# Binding a greasy, charged face of methyltransferase H

How does a small protein cover a hydrophobic patch while satisfying the charges around it? Burying carbon is favorable, but taking water from a charged group is costly unless a partner replaces it. That was the problem posed by our target, ribosomal RNA large subunit methyltransferase H from Peptoniphilaceae. All structures and binding effects here were computed, and only experiments could confirm them.

The target sequence: MLKIRVIALGKLKSRELTALSDEYVKRIRPYIPIEIVELKDERAPESLSEKEKEQVLEKEADRILENIQPGDLCIPLVIEGKTMDSVRFSETLYDMMERAQGKVVFVIGSSMGMSERVKARGDMRLSFSPMTMPHTLMRPVLLEQIYRASRIHSGHTYHK

The starting minibinder, 86 residues long: EDEFDDDDLVLNVLYLEDDGNFIFLVFFKTKNGDIRILLIFYYDGHYYALIMDEDGDILSRKKISAEEAKDLINRYIEKYNERISQ

The predicted pose of the binder on its target:
Amino acid sequence: MLKIRVIALGKLKSRELTALSDEYVKRIRPYIPIEIVELKDERAPESLSEKEKEQVLEKEADRILENIQPGDLCIPLVIEGKTMDSVRFSETLYDMMERAQGKVVFVIGSSMGMSERVKARGDMRLSFSPMTMPHTLMRPVLLEQIYRASRIHSGHTYHK
Amino acid sequence: EDEFDDDDLVLNVLYLEDDGNFIFLVFFKTKNGDIRILLIFYYDGHYYALIMDEDGDILSRKKISAEEAKDLINRYIEKYNERISQ
Repeated sequence: MLKIRVIALGKLKSRELTALSDEYVKRIRPYIPIEIVELKDERAPESLSEKEKEQVLEKEADRILENIQPGDLCIPLVIEGKTMDSVRFSETLYDMMERAQGKVVFVIGSSMGMSERVKARGDMRLSFSPMTMPHTLMRPVLLEQIYRASRIHSGHTYHK
Repeated sequence: EDEFDDDDLVLNVLYLEDDGNFIFLVFFKTKNGDIRILLIFYYDGHYYALIMDEDGDILSRKKISAEEAKDLINRYIEKYNERISQ
């Protein structure tokens, strides 16, 4: 029974980032049923009008939203989202998993950003850093945070 | 001051350690004003250091020793702490 889905646009740019992400998925699975859904980002021409950029974001939004069911709780990762420490994140994540009729779905946008339609689907917006983080780095960081949350919930203590 | 010659300005650090693994991130600005991210982590018996730009493109990668990783982590944490204490 799946509890967490991570929707990520695009491929990771290195073996090292891929290995890091895979390691944390492996560590999470004893605690939480999780899957990564890697969606192909839209290949953009060299120059795009603002209208064309909006069309790309809308196509990406359609693909993202196809992977979110009505009973799911959605967490877009955006810089304007809530920040929280590891204890608060663990409590929040586990409360959301208990409350959801389906699963908790995290969304990592593409290098072009994230459409407002996807953000509006969010039940909570989350931020890991006031500094802009590349979307390919955000994936292993998110997975580490989910693993940390599972350890905290299981009674393991992480010192700050 | 000029004695750093590696005049990177440390903007933020993030250190995530769990069960023998870790992710260490340094957001820094080079002398020329470019924003860079240093990622240090441990995987499969080795330590790695990656530098990337704001778009996530990998500018350098290398395998480093445990001693070098510890030294880099401590130096960047120290630089950050000095910056925020001023």

The binder laid its strands across the target's helices, covering Leu20 and Leu137, while its acidic loops reached target Lys13, Arg148 and Arg151. Each mutant was made from, and compared with, the best design so far, which I'll call the baseline.

## The sheet and its flanking loops

The predicted binding outcome for Y43L, with the starting design as the point of comparison, was a gain. On the binder's third strand, Tyr43 had rested against target Ala19, whereas leucine reached both Ala19 and Glu23, perhaps fitting the helix more snugly. Binder Asp18 lost its salt bridge to target Arg148, and binder Asp44 came near the like-charged Glu23, but these costs were apparently affordable. Y43L entered the baseline.

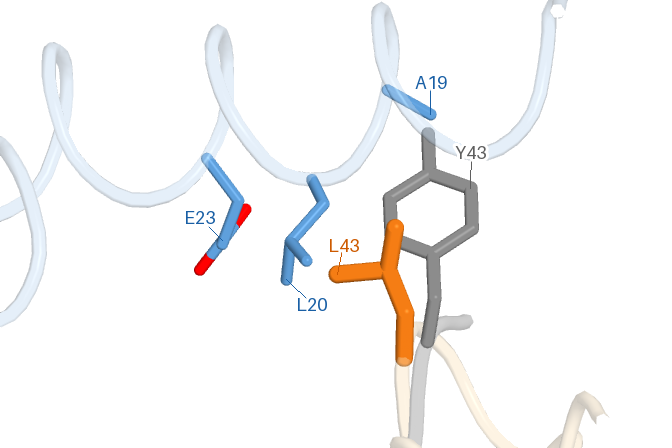
Y43L beside target Ala19, Leu20 and Glu23, with the old side chain gray, the new one orange and target residues blue. In every panel, a dashed line is a polar contact in that particular model; only those that persist from model to model count as bonds in the text.

With M52Y/I58Q, the binder was expected to bind less readily. Its fourth-strand Tyr52 kept methionine's contact with target Leu137 and added Leu17, while loop residue Gln58 turned a glancing contact into a hydrogen bond to target Ser14. However, binder Leu25 shifted from target Leu137 to Met133, and binder Asp55 lost its backbone hydrogen bond to target Lys13. The pair may have unsettled the surrounding fit.

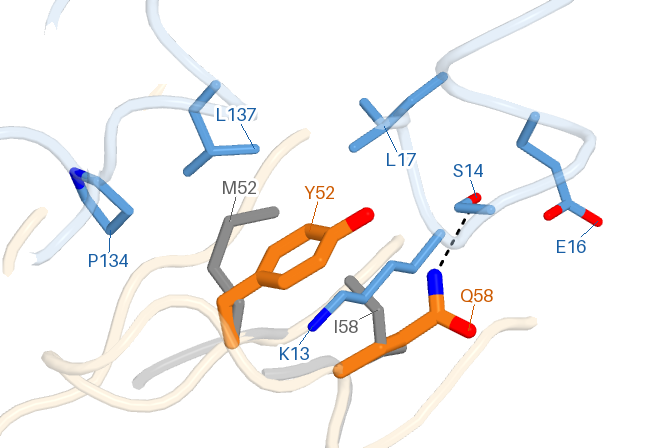
M52Y/I58Q with target Lys13, Ser14, Leu17 and Leu137.

Benchmarked against the baseline, F41L ranked lower for predicted binding. On the binder's third strand, Phe41 had covered target Glu16 and Leu20, but leucine only grazed Leu20, and binder Leu50 lost target Leu17. A smaller hydrophobic group apparently could not span this patch.

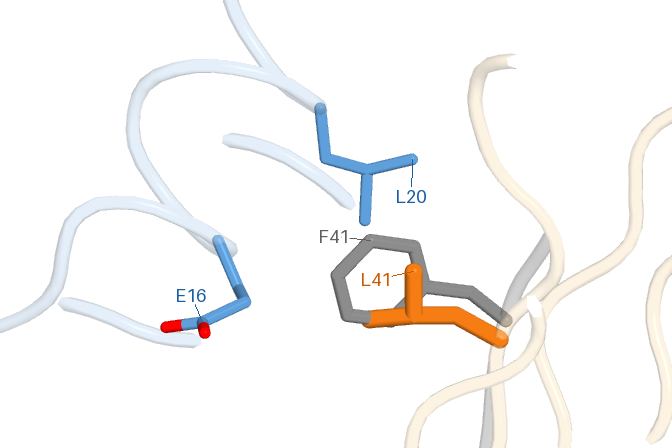
F41L with target Glu16 and Leu20.

Binding was modelled for Y15N/D19P, and the pair hurt it. Binder position 15, on the first strand, had no lasting target contact before or after. Loop residue Asp19 had formed a salt bridge to target Arg151 and hydrogen bonds to Tyr147 and, through backbone, Arg27. Proline kept none of these, a plausible cost, though it was never tested alone.

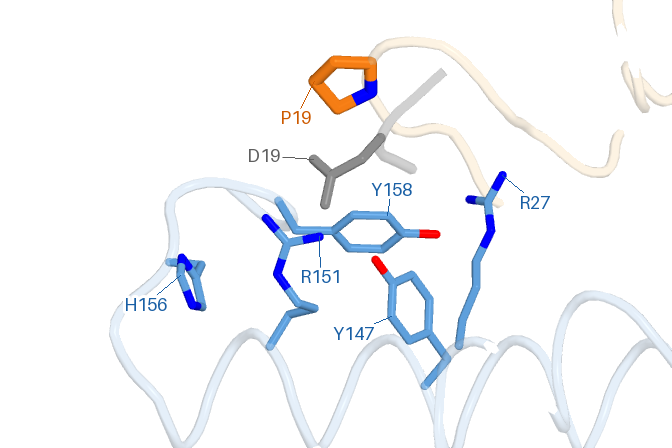
D19P with target Arg27, Tyr147 and Arg151.

For L50N, the computed outcome against the baseline was a large loss. Leu50, on the binder's fourth strand, had nestled against target Glu16 and Leu17, while asparagine merely brushed Glu16. A polar amide was probably a poor substitute for carbon beside the target's leucine.

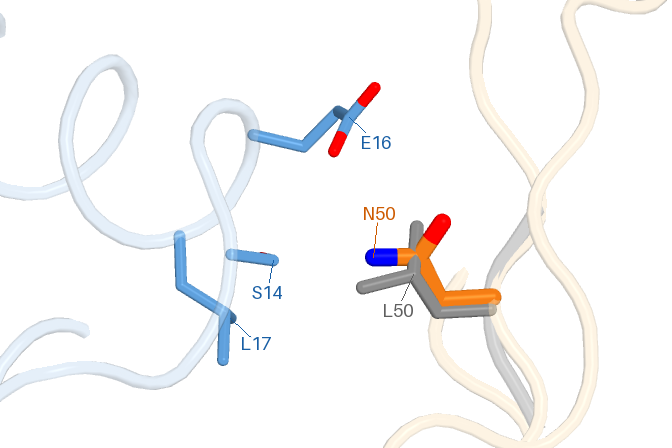
L50N with target Ser14, Glu16 and Leu17.

Carrying L25V, the binder was predicted to bind about as before. Valine preserved this second-strand position's contact with target Leu137, which also exchanged binder Ile37 for Leu39 as a neighbor. The hydrophobic cluster seemed able to accommodate a shorter side chain, but the baseline kept leucine.

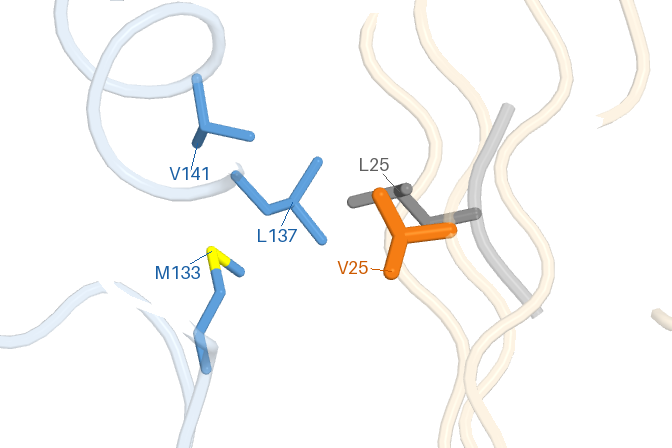
L25V with target Met133, Leu137 and Val141.

## The first strand and the hydrophobic center

Set against the baseline, Y15D ranked lower for predicted binding. Binder Tyr15 had made no persistent target contact, and aspartate only skimmed target Tyr158. Nearby, binder Asp18 left target Tyr147 and moved away from Glu144. Another negative charge may have disturbed this already acidic stretch.

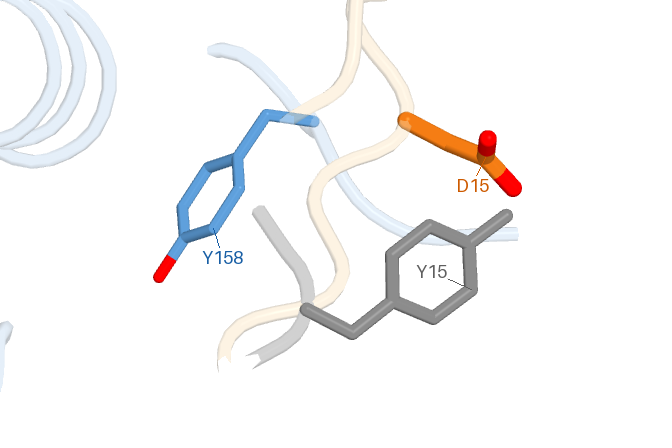
Y15D near target Tyr158, with the old binder superimposed on the new pose.

When binding was computed for F41H, the replacement hurt it badly. Histidine still met target Leu20 but gave up phenylalanine's contact with Glu16, and binder Leu50 again parted from target Leu17. The smaller, more polar ring presumably suited this patch poorly, even though binder Asp18 recovered its salt bridge to target Arg148.

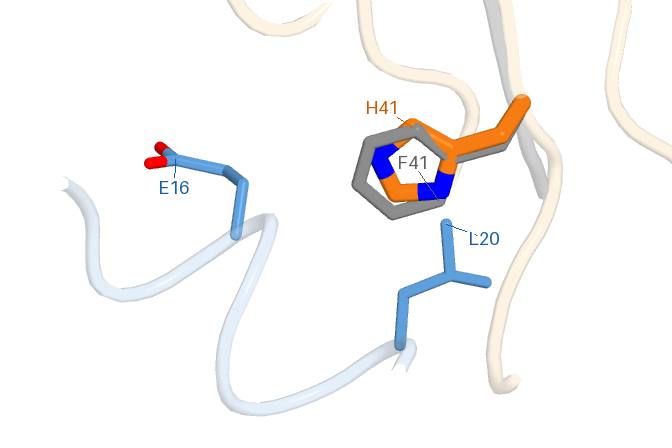
F41H with target Glu16 and Leu20.

The predicted outcome for L14I/G20D, relative to the baseline, was a gain. Neither original binder residue had steadily engaged the target. Now Ile14, on the first strand, lightly touched target Phe128, Ser129 and Met133, and loop residue Asp20 formed a salt bridge with target Arg27, which gave up a hydrogen bond to binder Asn21. Charge pairing was an attractive explanation, but no mutant separated the replacements. Both joined Y43L in the baseline.

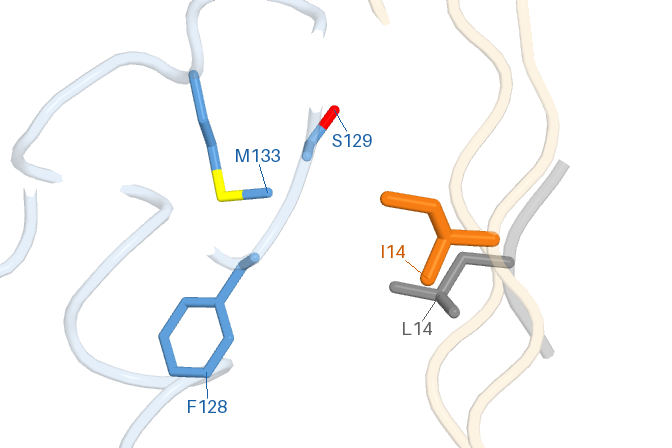
L14I with target Phe128, Ser129 and Met133.

With Y15N/F41Y, the binder was expected to engage the target less readily. Binder position 15 still lacked a steady partner, and Tyr41 retained target Leu20 but lost Glu16. Binder Asp18 also lost its hydrogen bond to target Tyr24 and its contact with Tyr147. From this mutant alone, either replacement could have been responsible.

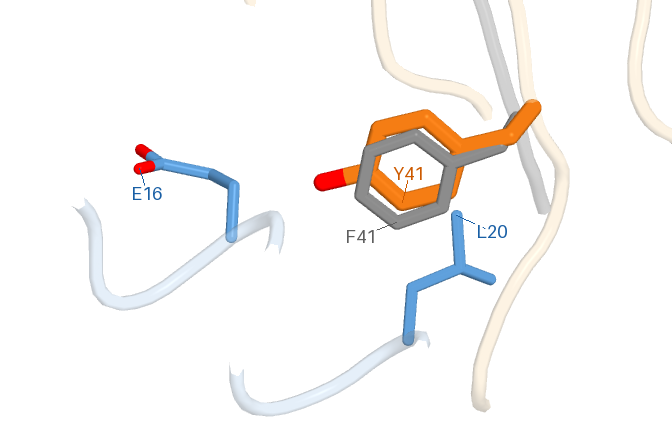
F41Y with target Glu16 and Leu20.

Compared with the baseline, L25F/Y48F ranked lower for modelled binding. Binder Phe25 extended beyond target Leu137 to Met133 and Val141, while fourth-strand Phe48 lay against target Glu16 as tyrosine had. The backbone hydrogen bond between binder Asp55 and target Lys13 disappeared. Crowding by the new ring, or removal of the hydroxyl, may have outweighed the broader contact.

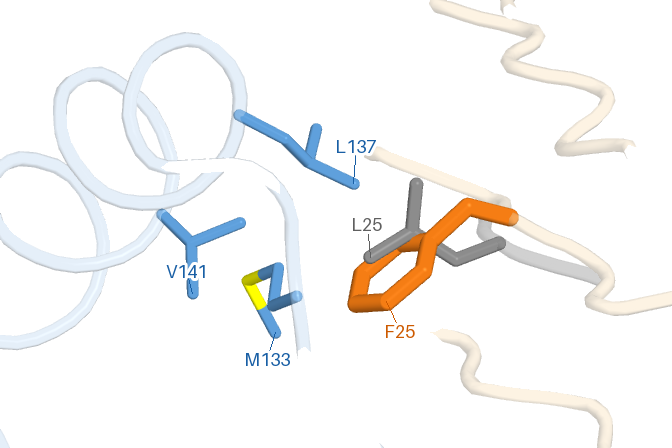
L25F with target Met133, Leu137 and Val141.

Binding was modelled for Y15N alone, which hurt it. Neither side chain held on to the target, and binder Ile23 even gained contact with target Tyr24, so the contacts did not explain the loss. Tyrosine may have supported the binder's own fold, since it favors strands more than asparagine or aspartate does.

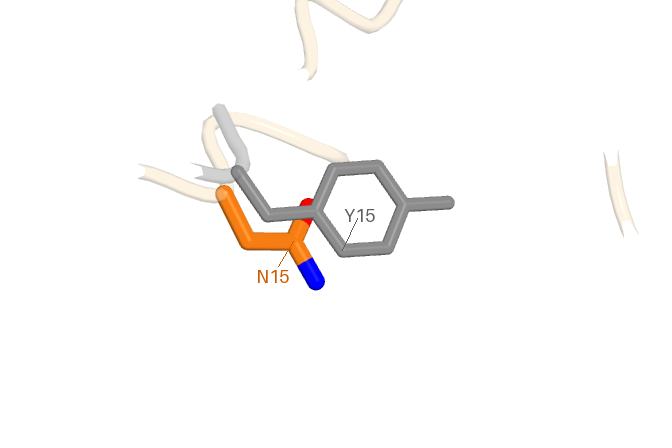
Y15N, with no target residue near enough to draw.

For F41Y alone, the computed outcome was a loss against the baseline. Tyrosine stayed on target Leu20, but both it and binder Tyr48 lost target Glu16, and binder Asp55 lost its bond to target Lys13. Like leucine and histidine, it failed to keep the Glu16 contact, suggesting that phenylalanine's shape and nonpolar edge both mattered.

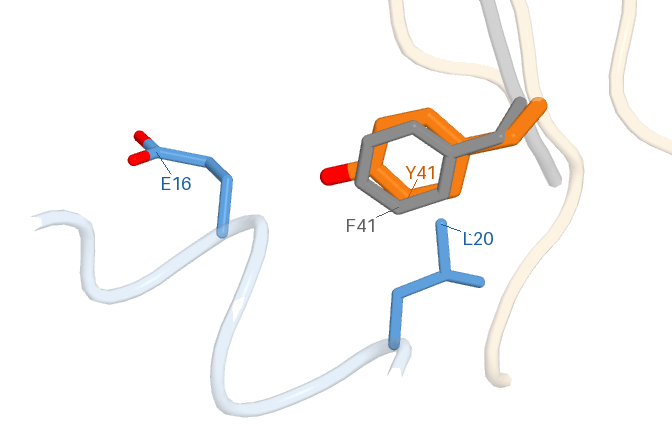
F41Y beside target Glu16 and Leu20.

## The binder's helix and the polar rim

Bearing K79L, the binder was predicted to bind much as before. This position on the binder's helix made no sustained target contact as lysine or leucine, which probably explained the indifference. The baseline kept lysine.

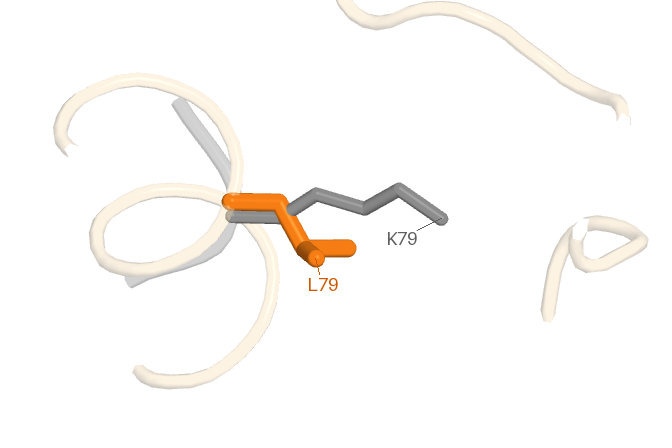
K79L, with no target residue near enough to draw.

Benchmarked against the baseline, E54V/R61I ranked lower for predicted binding. Binder loop position 54 only grazed target Pro134 either way. On the fifth strand, Ile61 still touched target Glu16 but lacked arginine's salt bridge to it. Removing the like charge near target Arg15 apparently did not compensate, and the contacts of binder Leu50 with target Glu16 and binder Asp55 with target Lys13 went too.

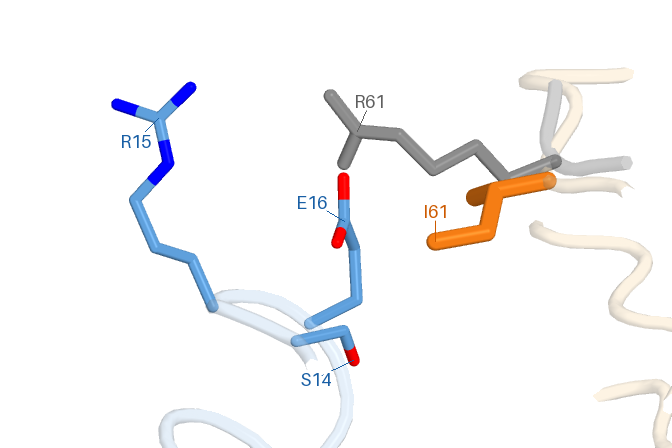
R61I with target Ser14, Arg15 and Glu16.

Binding was computed for N21W/R61Q, and the pair hurt it. In the binder's loop, Trp21 leaned on target Arg27, which asparagine had only brushed. Binder Gln61 offered target Glu16 a hydrogen bond in place of a salt bridge, and the same Leu50 and Asp55 contacts vanished, although binder Asp18 regained target Arg148. Both mutants lacking Arg61 hinted that its charge mattered, but neither isolated it.

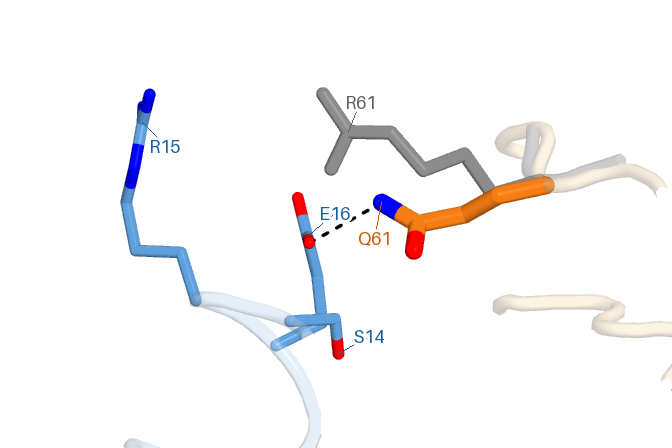
R61Q with target Ser14, Arg15 and Glu16.

## The whole interface

The best design combined L14I/G20D/Y43L, and its predicted binding was far better than that of the start.

Its sequence: EDEFDDDDLVLNVIYLEDDDNFIFLVFFKTKNGDIRILLIFYLDGHYYALIMDEDGDILSRKKISAEEAKDLINRYIEKYNERISQ

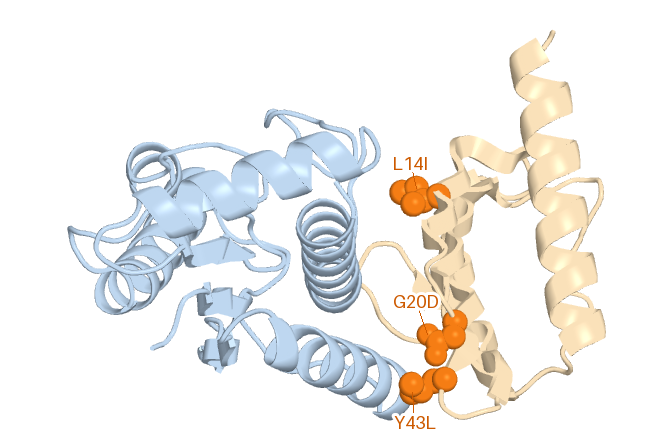
The final complex, with the target pale blue, the binder pale orange and the L14I/G20D/Y43L side chains as orange spheres.

So what did this target want? At the center, the predictions favored closely fitted nonpolar side chains: binder Phe41 across target Glu16 and Leu20, binder Leu50 against target Glu16 and Leu17, and binder Leu43 beside target Ala19 and Glu23. Binder Leu25, Ile37 and Met52 surrounded target Leu137, with valine tolerated at position 25.

Around the rim, they favored designs with complementary charges. Binder Asp19, Asp20 and Asp57 met target Arg151, Arg27 and Lys13 respectively, and binder Arg61 met target Glu16, although none of these pairs was tested in isolation, and Asp20 arrived together with Ile14.

The predictions argued against smaller or more polar side chains at binder position 41, a polar amide at 50, and short polar replacements for Tyr15, despite its lack of a steady target partner. They also warned against chasing extra contact, since the mutants that included larger aromatics at 21, 25 or 52 touched more of the target locally and still fared worse.